A tryptophan on one of the target's helices lends its broad indole ring to the site considered here, a surface it shares with a leucine, a tyrosine, several glycines and a number of charged side chains. The target is a protein-tyrosine-phosphatase from Hyphomicrobiales, and its partner is a minibinder of 66 residues. Every structure and every effect on binding described here is computed, not measured.

Target sequence: MTEPKIVAFVCLHGSAKSLIAAEYFSRLAQARGLELSGTTSGPEPDAEVPSNVIEGLLGRGIDARHRVPERVSAPALARAGHIVSFGCDLDGFVGANRAIERWDDCPAVSDDFDIAWTFITGRVGQLFDRLTAEV

Starting binder sequence: QLSNFSADEIIFIDYIAKDPKNAERAYKLRLKYALKKAKSGKAKKKAKKRAKKALKLGLKLHKKNN

Predicted complex (target, then binder):
């Protein structure tokens, strides 16, 4: 077994887009018994996860009621094997040469949870397949 | 049992199978969003049937393992 691989998902508030992505990624890994996980953070974290996100996730079998949005940190991003950004600025948190996969075209979760869910889980599924193709 | 279920349906089923405490609330929320998306009476009937099937399977698996 190699060391666990972490995918850091980052959005501005750490409470919607990145939370959905990380929770879905981690469950794909768990279903396969793989030592992979997704993390969630944001440079301007909310105090709590919004109720529409909690309800949308619960309808998908993901219980986020106890989650507290976390502030992004440079040490945590340095430990990640892959970074996905939902359009927030990470210049103060990563080295200049750090590759970041950008999903800036992700629809706003507040506009329509189901549309954002479909976009995010499609992209996460493709990413998961790329990261596990040779395992 | 899990044939024809999508990945997100399997996540829902597994949540209920682990602990059905919130099964009714999760089912109602799943159904609410599925019916909002459905454009016809036929699509609404299909969405309701699939959500109920997933709920029933989750509950069945919980009883089997407990």
């Amino acid at each position: 077994m190699t060391e666990p691989k972490i995918v850091a998902f980052v959005c501005l508030h750490g409470s919607a887009k990145s939370l959905i992505a990380a929770e879905y990624f981690s469950r794909l890994a768990q279903a396969r018994g793989l030592e992979l996980s997704g993390t969630t953070s944001g440079p301007e974290p909310d105090a709590e996860v919004p109720s529409n996100v909690i309800e949308g996730l619960l309808g998908r079998g993901i219980d986020a009621r106890h989650r507290v949005p976390e502030r992004v940190s440079a040490p945590a991003l340095a430990r990640a094997g892959h970074i996905v950004s939902f359009g927030c600025d990470l210049d103060g948190f990563v080295g200049a040469n750090r590759a970041i996969e950008r999903w800036d075209d992700c629809p706003a979760v507040s506009d329509d949870f189901d549309i954002a869910w479909t976009f995010i889980t499609g992209r996460v599924g493709q990413l998961f397949d790329r990261l596990t193709a040779e395992v | 049992q899990l044939s024809n279920f999508s990945a997100d349906e399997i996540i829902f089923i597994d949540y209920i199978a682990k602990d059905p405490k919130n099964a009714e609330r999760a089912y109602k929320l799943r159904l609410k969003y599925a019916l909002k998306k459905a454009k016809s009476g036929k699509a609404k009937k299909k969405a309701k049937k699939r959500a109920k099937k997933a709920l029933k399977l989750g509950l069945k698996l919980h009883k089997k393992n407990n």

In the starting model, the binder's first helix places Asp8 against target Trp117, Ile11 against Tyr24, Arg27 and Gly61, Phe12 against Arg60, and Tyr15 against Leu58, Gly61 and Asp63. Binder Asn22, in the following loop, hydrogen-bonds to target Arg65. The second helix lays Arg25, Ala26, Leu29, Arg30 and Tyr33 along the target stretch from Glu55 to Gly59. Each candidate is made from the running best, initially this design, and compared with it.

Candidate 1 changes tyrosine 33 to aspartate and is inferior by the score. The tyrosine rests against target Gly56 and Asp114. The aspartate forms a salt bridge with target Arg60 but brings its negative charge near Asp114, which binder Lys37 now touches. Lost ring packing and charge repulsion plausibly outweigh the new ion pair.

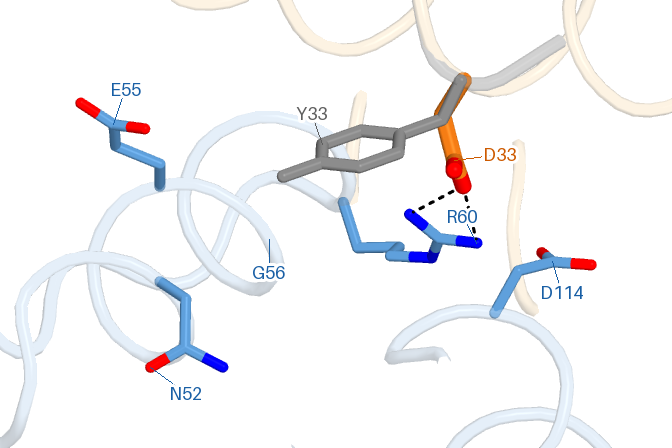
Tyrosine 33 to aspartate, with the old side chain in gray, the new one in orange and target residues, including Gly56, Arg60 and Asp114, in blue. Throughout, dashed lines are the polar contacts of just the one model drawn; the discussion ignores those that don't recur across predictions.

Candidate 2 combines aspartate 8 to valine, alanine 26 to tyrosine and lysine 37 to threonine, and predicted affinity decreases sharply. Beforehand, Asp8 meets target Trp117, Ala26 meets target Leu58, and Lys37 has no stable partner. The variant cannot be placed reliably, so its contacts are unknown. Crowding by a large ring at position 26 is one possible cause.

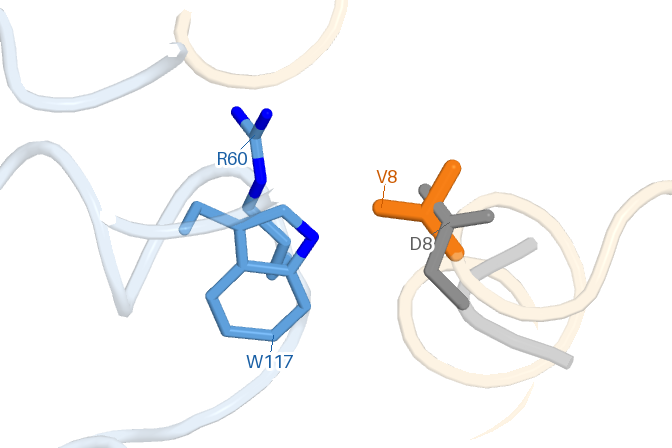
Aspartate 8 to valine near target Arg60 and Trp117, with the variant superposed on the earlier pose.

Candidate 3, aspartate 8 to glycine, is disfavored by the calculation. The contact with target Trp117 disappears, and the glycine only grazes target Arg60. Glycine offers the indole no side chain and tends to loosen helices, either of which could account for the loss.

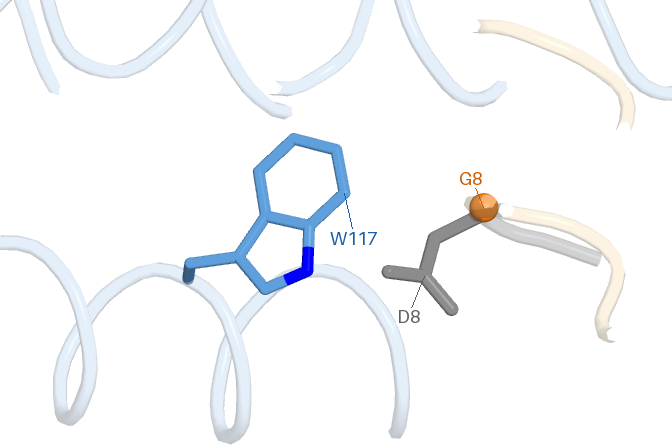
Aspartate 8 to glycine beside target Trp117.

In candidate 4, alanine 34 to leucine, the modelled interaction gets stronger. Neither side chain at this second-helix position keeps a contact with the target. Elsewhere, binder Arg25 gains a salt bridge with target Glu55, and Tyr33 trades target Gly56 for Arg60, while Asn22 loses its hydrogen bond and binder Asp19 approaches the like charge of target Asp63. The benefit seems indirect, perhaps an adjustment of the helix, and these mixed changes do not settle its cause. Leu34 is carried forward in the new running best.

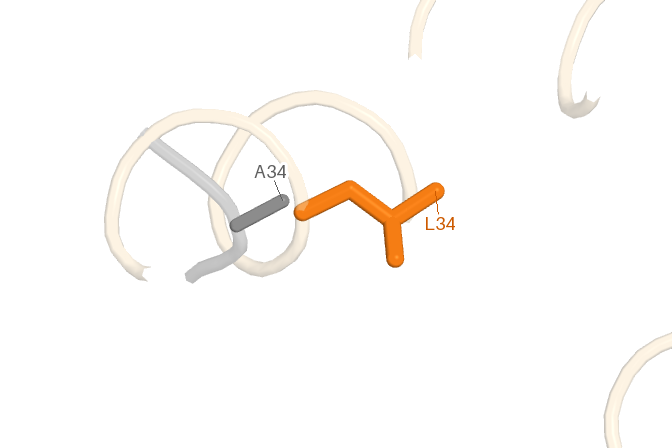
Alanine 34 to leucine, with no target residue near enough to be drawn.

Candidate 5 changes arginine 30 to asparagine and is strongly disfavored. The arginine, in the second helix, lies against target Gly59 and hydrogen-bonds to its backbone. With asparagine, no dependable binding geometry emerges. An amide can also donate hydrogen bonds, but this one is probably too short to reach the same partner.

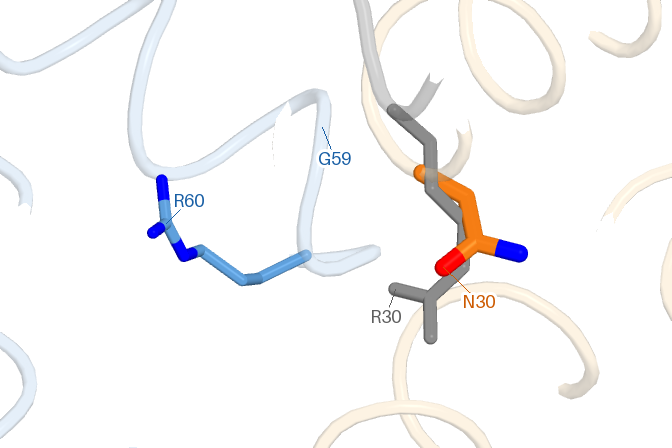
Arginine 30 to asparagine, with target Gly59 and Arg60.

Candidate 6 carries alanine 7 to valine, isoleucine 11 to alanine and alanine 26 to valine, and it is far inferior by the score. The binder shifts on the target: Ala11 meets Asp63 instead of Tyr24, Arg27 and Gly61, Val26 meets Glu55 instead of Leu58, and position 7 loses its faint touch on Tyr24. Binder Tyr15 also leaves Gly61 and Asp63. New salt bridges, from binder Asp8 to target Arg27 and binder Asp14 to target Arg65, apparently cannot make up for the original packing.

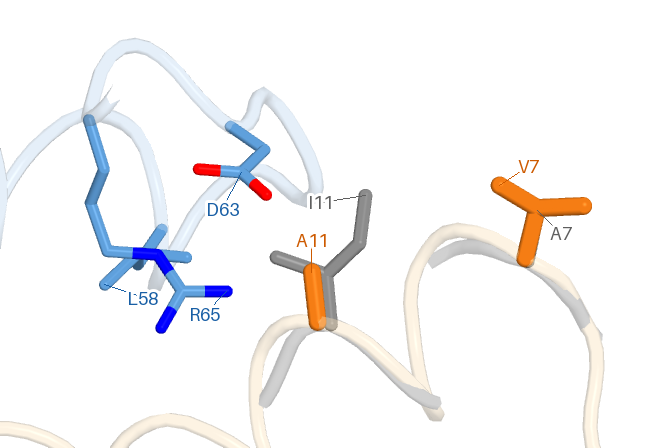
Isoleucine 11 to alanine and alanine 7 to valine, with target Leu58, Asp63 and Arg65 and the old binder superposed on the new pose.

With tyrosine 15 to histidine, leucine 29 to threonine and lysine 36 to tyrosine, candidate 7 shows a large decrease in predicted affinity. Tyr15 and Leu29 both cover target Leu58 in the running best, whereas Lys36 only brushes target Asp114. The variant's placement is uncertain. Smaller, more polar residues around Leu58 may be responsible, although the replacements are not separated here.

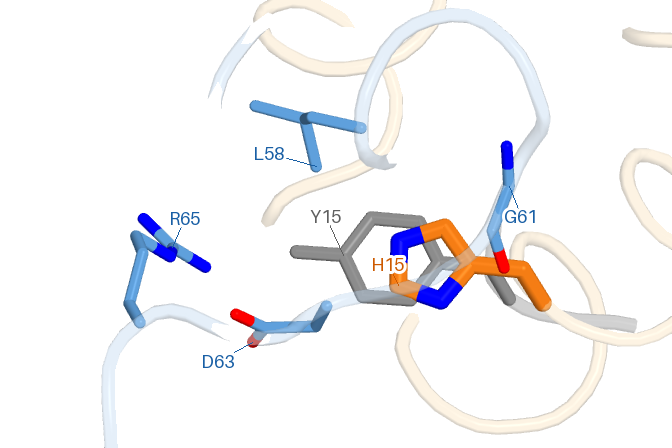
Tyrosine 15 to histidine among target Leu58, Gly61, Asp63 and Arg65.

Candidate 8 brings together alanine 26 to valine, tyrosine 33 to phenylalanine and lysine 37 to leucine, and the modelled interaction gets much weaker. Val26 still meets target Leu58, Phe33 keeps target Gly59 and Arg60, and Leu37 just reaches target Asp114. These local contacts explain little. Farther off, binder Tyr15 parts from Asp63 and Arg25 loses its salt bridge with Glu55, which suggests a subtly altered fit.

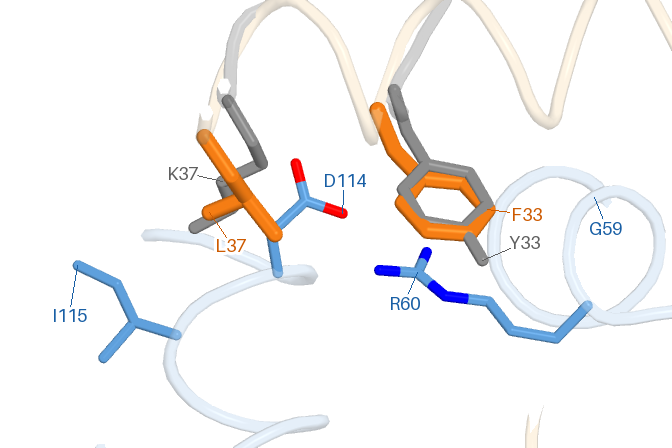
Tyrosine 33 to phenylalanine and lysine 37 to leucine, with target Gly59, Arg60, Asp114 and Ile115.

Candidate 9 makes the single replacement isoleucine 11 to alanine, and predicted affinity decreases greatly. The isoleucine spans target Tyr24, Arg27 and Gly61, and without it the calculation finds no convincing arrangement. A methyl group presumably cannot fill the space that the branched hydrocarbon occupies. This replacement alone could therefore account for much of the loss in candidate 6.

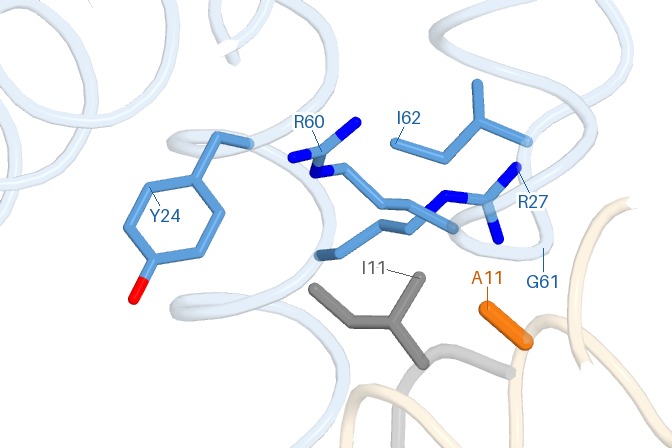
Isoleucine 11 to alanine, with target Tyr24, Arg27, Arg60, Gly61 and Ile62.

Candidate 10, leucine 29 to asparagine, is far inferior by the score. The leucine sits against target Glu55 and Leu58, while the variant has no well-defined position. Asparagine is similar in size but polar, so the result points to a need for nonpolar surface beside Leu58.

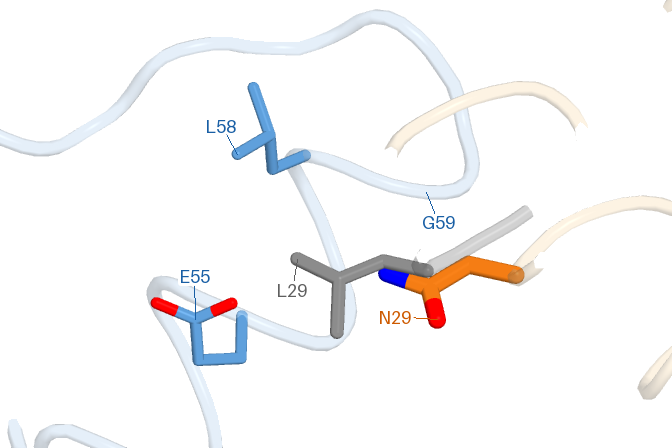
Leucine 29 to asparagine beside target Glu55, Leu58 and Gly59.

Candidate 11 changes aspartate 8 to glutamate, and predicted affinity increases. In the running best, the aspartate only skims target Arg60 and Trp117. Glutamate settles against both and forms a salt bridge with Arg60. Its additional methylene appears to supply the reach needed to engage them while preserving the negative charge. Glu8 joins Leu34 in the running best.

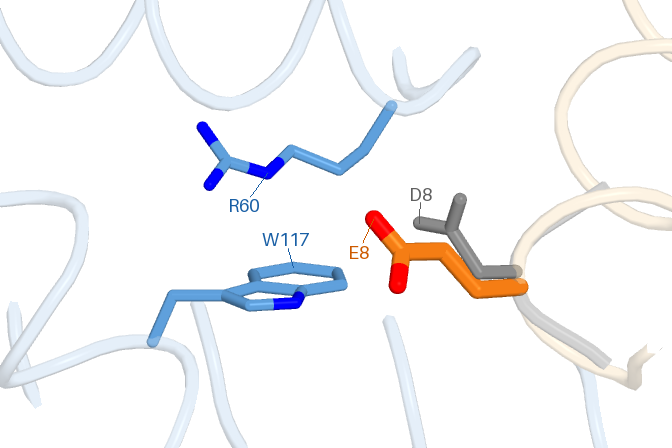
Aspartate 8 to glutamate, with target Arg60 and Trp117.

Candidate 12 combines glutamate 8 to aspartate, alanine 26 to valine and leucine 29 to tyrosine, and the calculation disfavors it heavily. No trustworthy pose results. The first replacement undoes the gain at target Arg60 and Trp117, and the others add bulk where the second helix meets target Leu58. Since earlier designs dock with Asp8, the added bulk is the likelier reason for so large a loss.

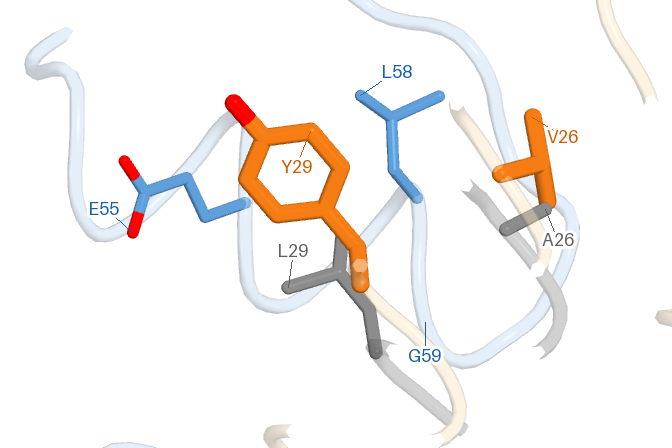
Leucine 29 to tyrosine and alanine 26 to valine, with target Glu55, Leu58 and Gly59.

Candidate 13 carries aspartate 14 to glutamine, tyrosine 15 to phenylalanine and lysine 37 to alanine, and it is superior by the score. Phe15 keeps the ring on target Leu58 and Gly61 but gives up Asp63, and positions 14 and 37 have no lasting target contact before or after. Binder Tyr33 gains contact with Gly59, while Arg25 loses its salt bridge with Glu55. The tyrosine hydroxyl thus seems dispensable, but the contacts do not reveal which replacement brings the gain. All three enter the running best.

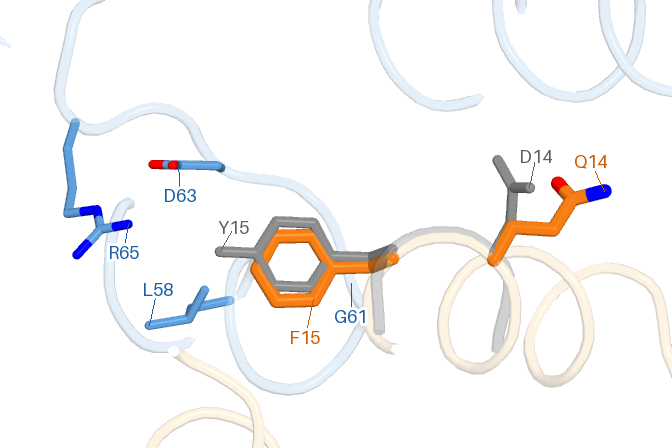
Tyrosine 15 to phenylalanine and aspartate 14 to glutamine, with target Leu58, Gly61, Asp63 and Arg65.

In candidate 14, alanine 26 to isoleucine, the modelled interaction gets far weaker. The alanine methyl lies directly against target Leu58, and the isoleucine variant cannot be docked with confidence. A larger, branched side chain probably holds the helix away from the target. This fits the losses in every combination containing valine or tyrosine at this position.

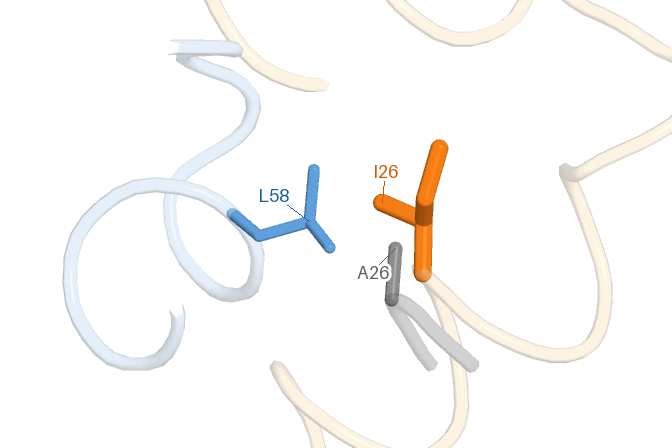
Alanine 26 to isoleucine beside target Leu58.

Candidate 15 changes phenylalanine 15 to leucine and is disfavored by the calculation. Leucine retains target Gly61 but no longer reaches Leu58. Binder Phe12 moves from target Arg60 to Gly61, and Arg25 regains its salt bridge with Glu55. The flat ring appears to cover this surface better than the smaller aliphatic group does.

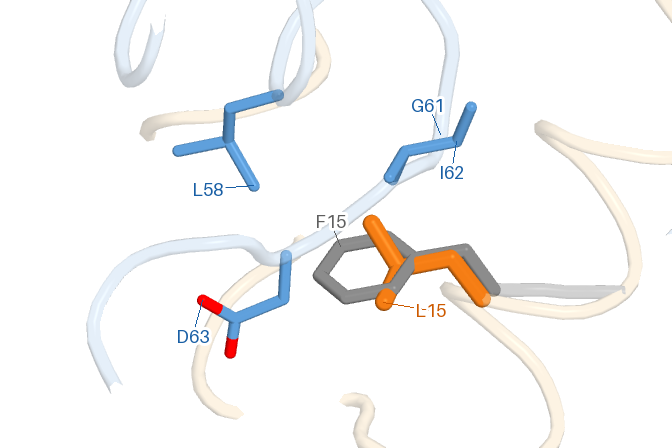
Phenylalanine 15 to leucine, with target Leu58, Gly61, Ile62 and Asp63.

For candidate 16, with glutamate 8 to serine, phenylalanine 15 to tyrosine and arginine 25 to valine, predicted affinity decreases steeply. Ser8 makes only glancing contact with target Arg60 and Trp117, and Val25 scarcely reaches target Leu58, on which the arginine rests. Tyr15 hydrogen-bonds to target Asp63, yet that bond does not rescue the combination. Reduced packing by the shortened side chains is a reasonable explanation.

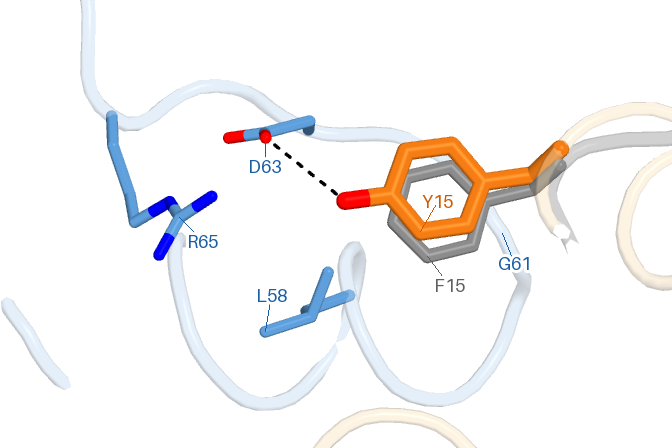
Phenylalanine 15 to tyrosine, with target Leu58, Gly61, Asp63 and Arg65.

Candidate 17 introduces isoleucine 11 to aspartate, leucine 29 to aspartate and tyrosine 33 to methionine, and it is greatly inferior by the score. Its geometry is too uncertain to assign contacts. Carboxylates replace the hydrocarbon facing target Tyr24 and Ile62 at one position, and Glu55 and Leu58 at the other, and burying them would probably be costly. The ring over target Gly59 and Arg60 is removed as well.

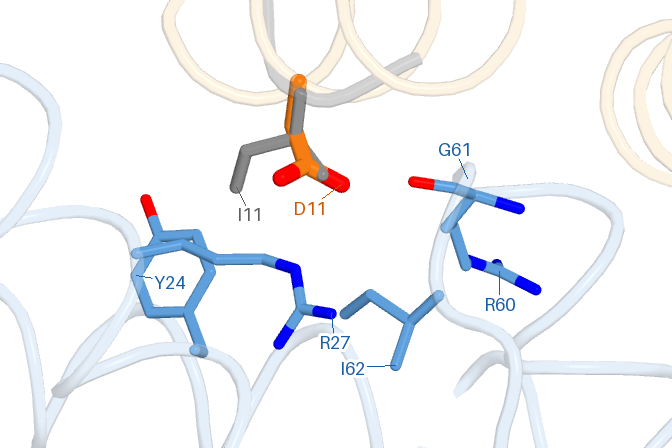
Isoleucine 11 to aspartate near target Tyr24, Arg27, Gly61 and Ile62, with the variant superposed on the earlier pose.

Candidate 18 combines phenylalanine 15 to tyrosine, arginine 30 to phenylalanine and tyrosine 33 to phenylalanine, and it is strongly disfavored. The original residues together cover the target from Leu58 to Gly61, and the variant finds no reliable seat there. A phenylalanine side chain cannot reproduce the hydrogen bond from Arg30 to the Gly59 backbone. That would agree with candidate 5, though the other replacements may contribute.

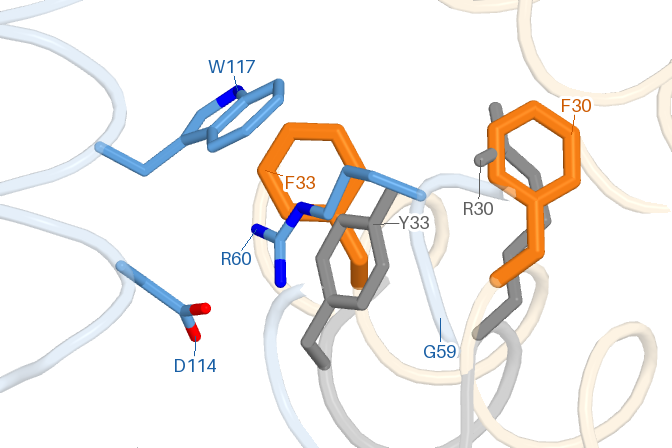
Tyrosine 33 to phenylalanine and arginine 30 to phenylalanine, with target Gly59, Arg60, Asp114 and Trp117.

The best design overall is candidate 13, which is far superior to the start by the score and has a confidently predicted interface. It carries aspartate 8 to glutamate, aspartate 14 to glutamine, tyrosine 15 to phenylalanine, alanine 34 to leucine and lysine 37 to alanine.

Final binder sequence: QLSNFSAEEIIFIQFIAKDPKNAERAYKLRLKYLLKAAKSGKAKKKAKKRAKKALKLGLKLHKKNN

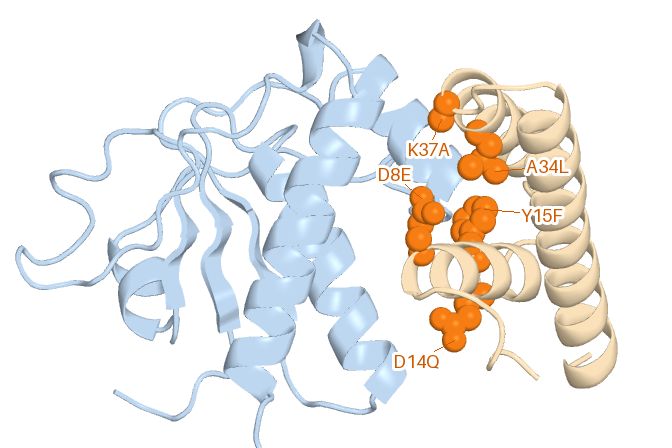
The whole final complex, with the target in pale blue, the binder in pale orange and the side chains that differ from the start as orange spheres.

The predictions favor a binder whose helices fit closely around the target stretch from Leu58 to Gly61, where the glycines leave the backbone accessible. On the binder's first helix, they favor a substantial hydrophobic side chain at position 11, with isoleucine against target Tyr24, Arg27, Gly61 and Ile62, and an aromatic ring at position 15 across Leu58 and Gly61. At position 8, glutamate is preferred to aspartate, and aspartate to glycine. Its contact with target Trp117 persists in the final model, although its salt bridge with Arg60 does not.

On the second helix, the calculation favors a small alanine at 26 and a nonpolar leucine at 29 against target Leu58, arginine at 30 for the Gly59 backbone, and tyrosine at 33 over Gly59 and Arg60. Leucine at 34 helps without steadily touching the target. The final model also pairs binder Phe12 with target Arg60, Asn22 with Arg65, Arg25 with Leu58 and Lys36 with Asp114, but no candidate tests these individually.

The changes to avoid, according to the predictions, are shrinking binder position 11, enlarging 26, making 29 polar, replacing Arg30 with a short amide and putting an acid at 33 near target Asp114. Several disfavored candidates gain a salt bridge or hydrogen bond while losing packing, so on this surface the predictions favor preserving the close fit before adding polar contacts.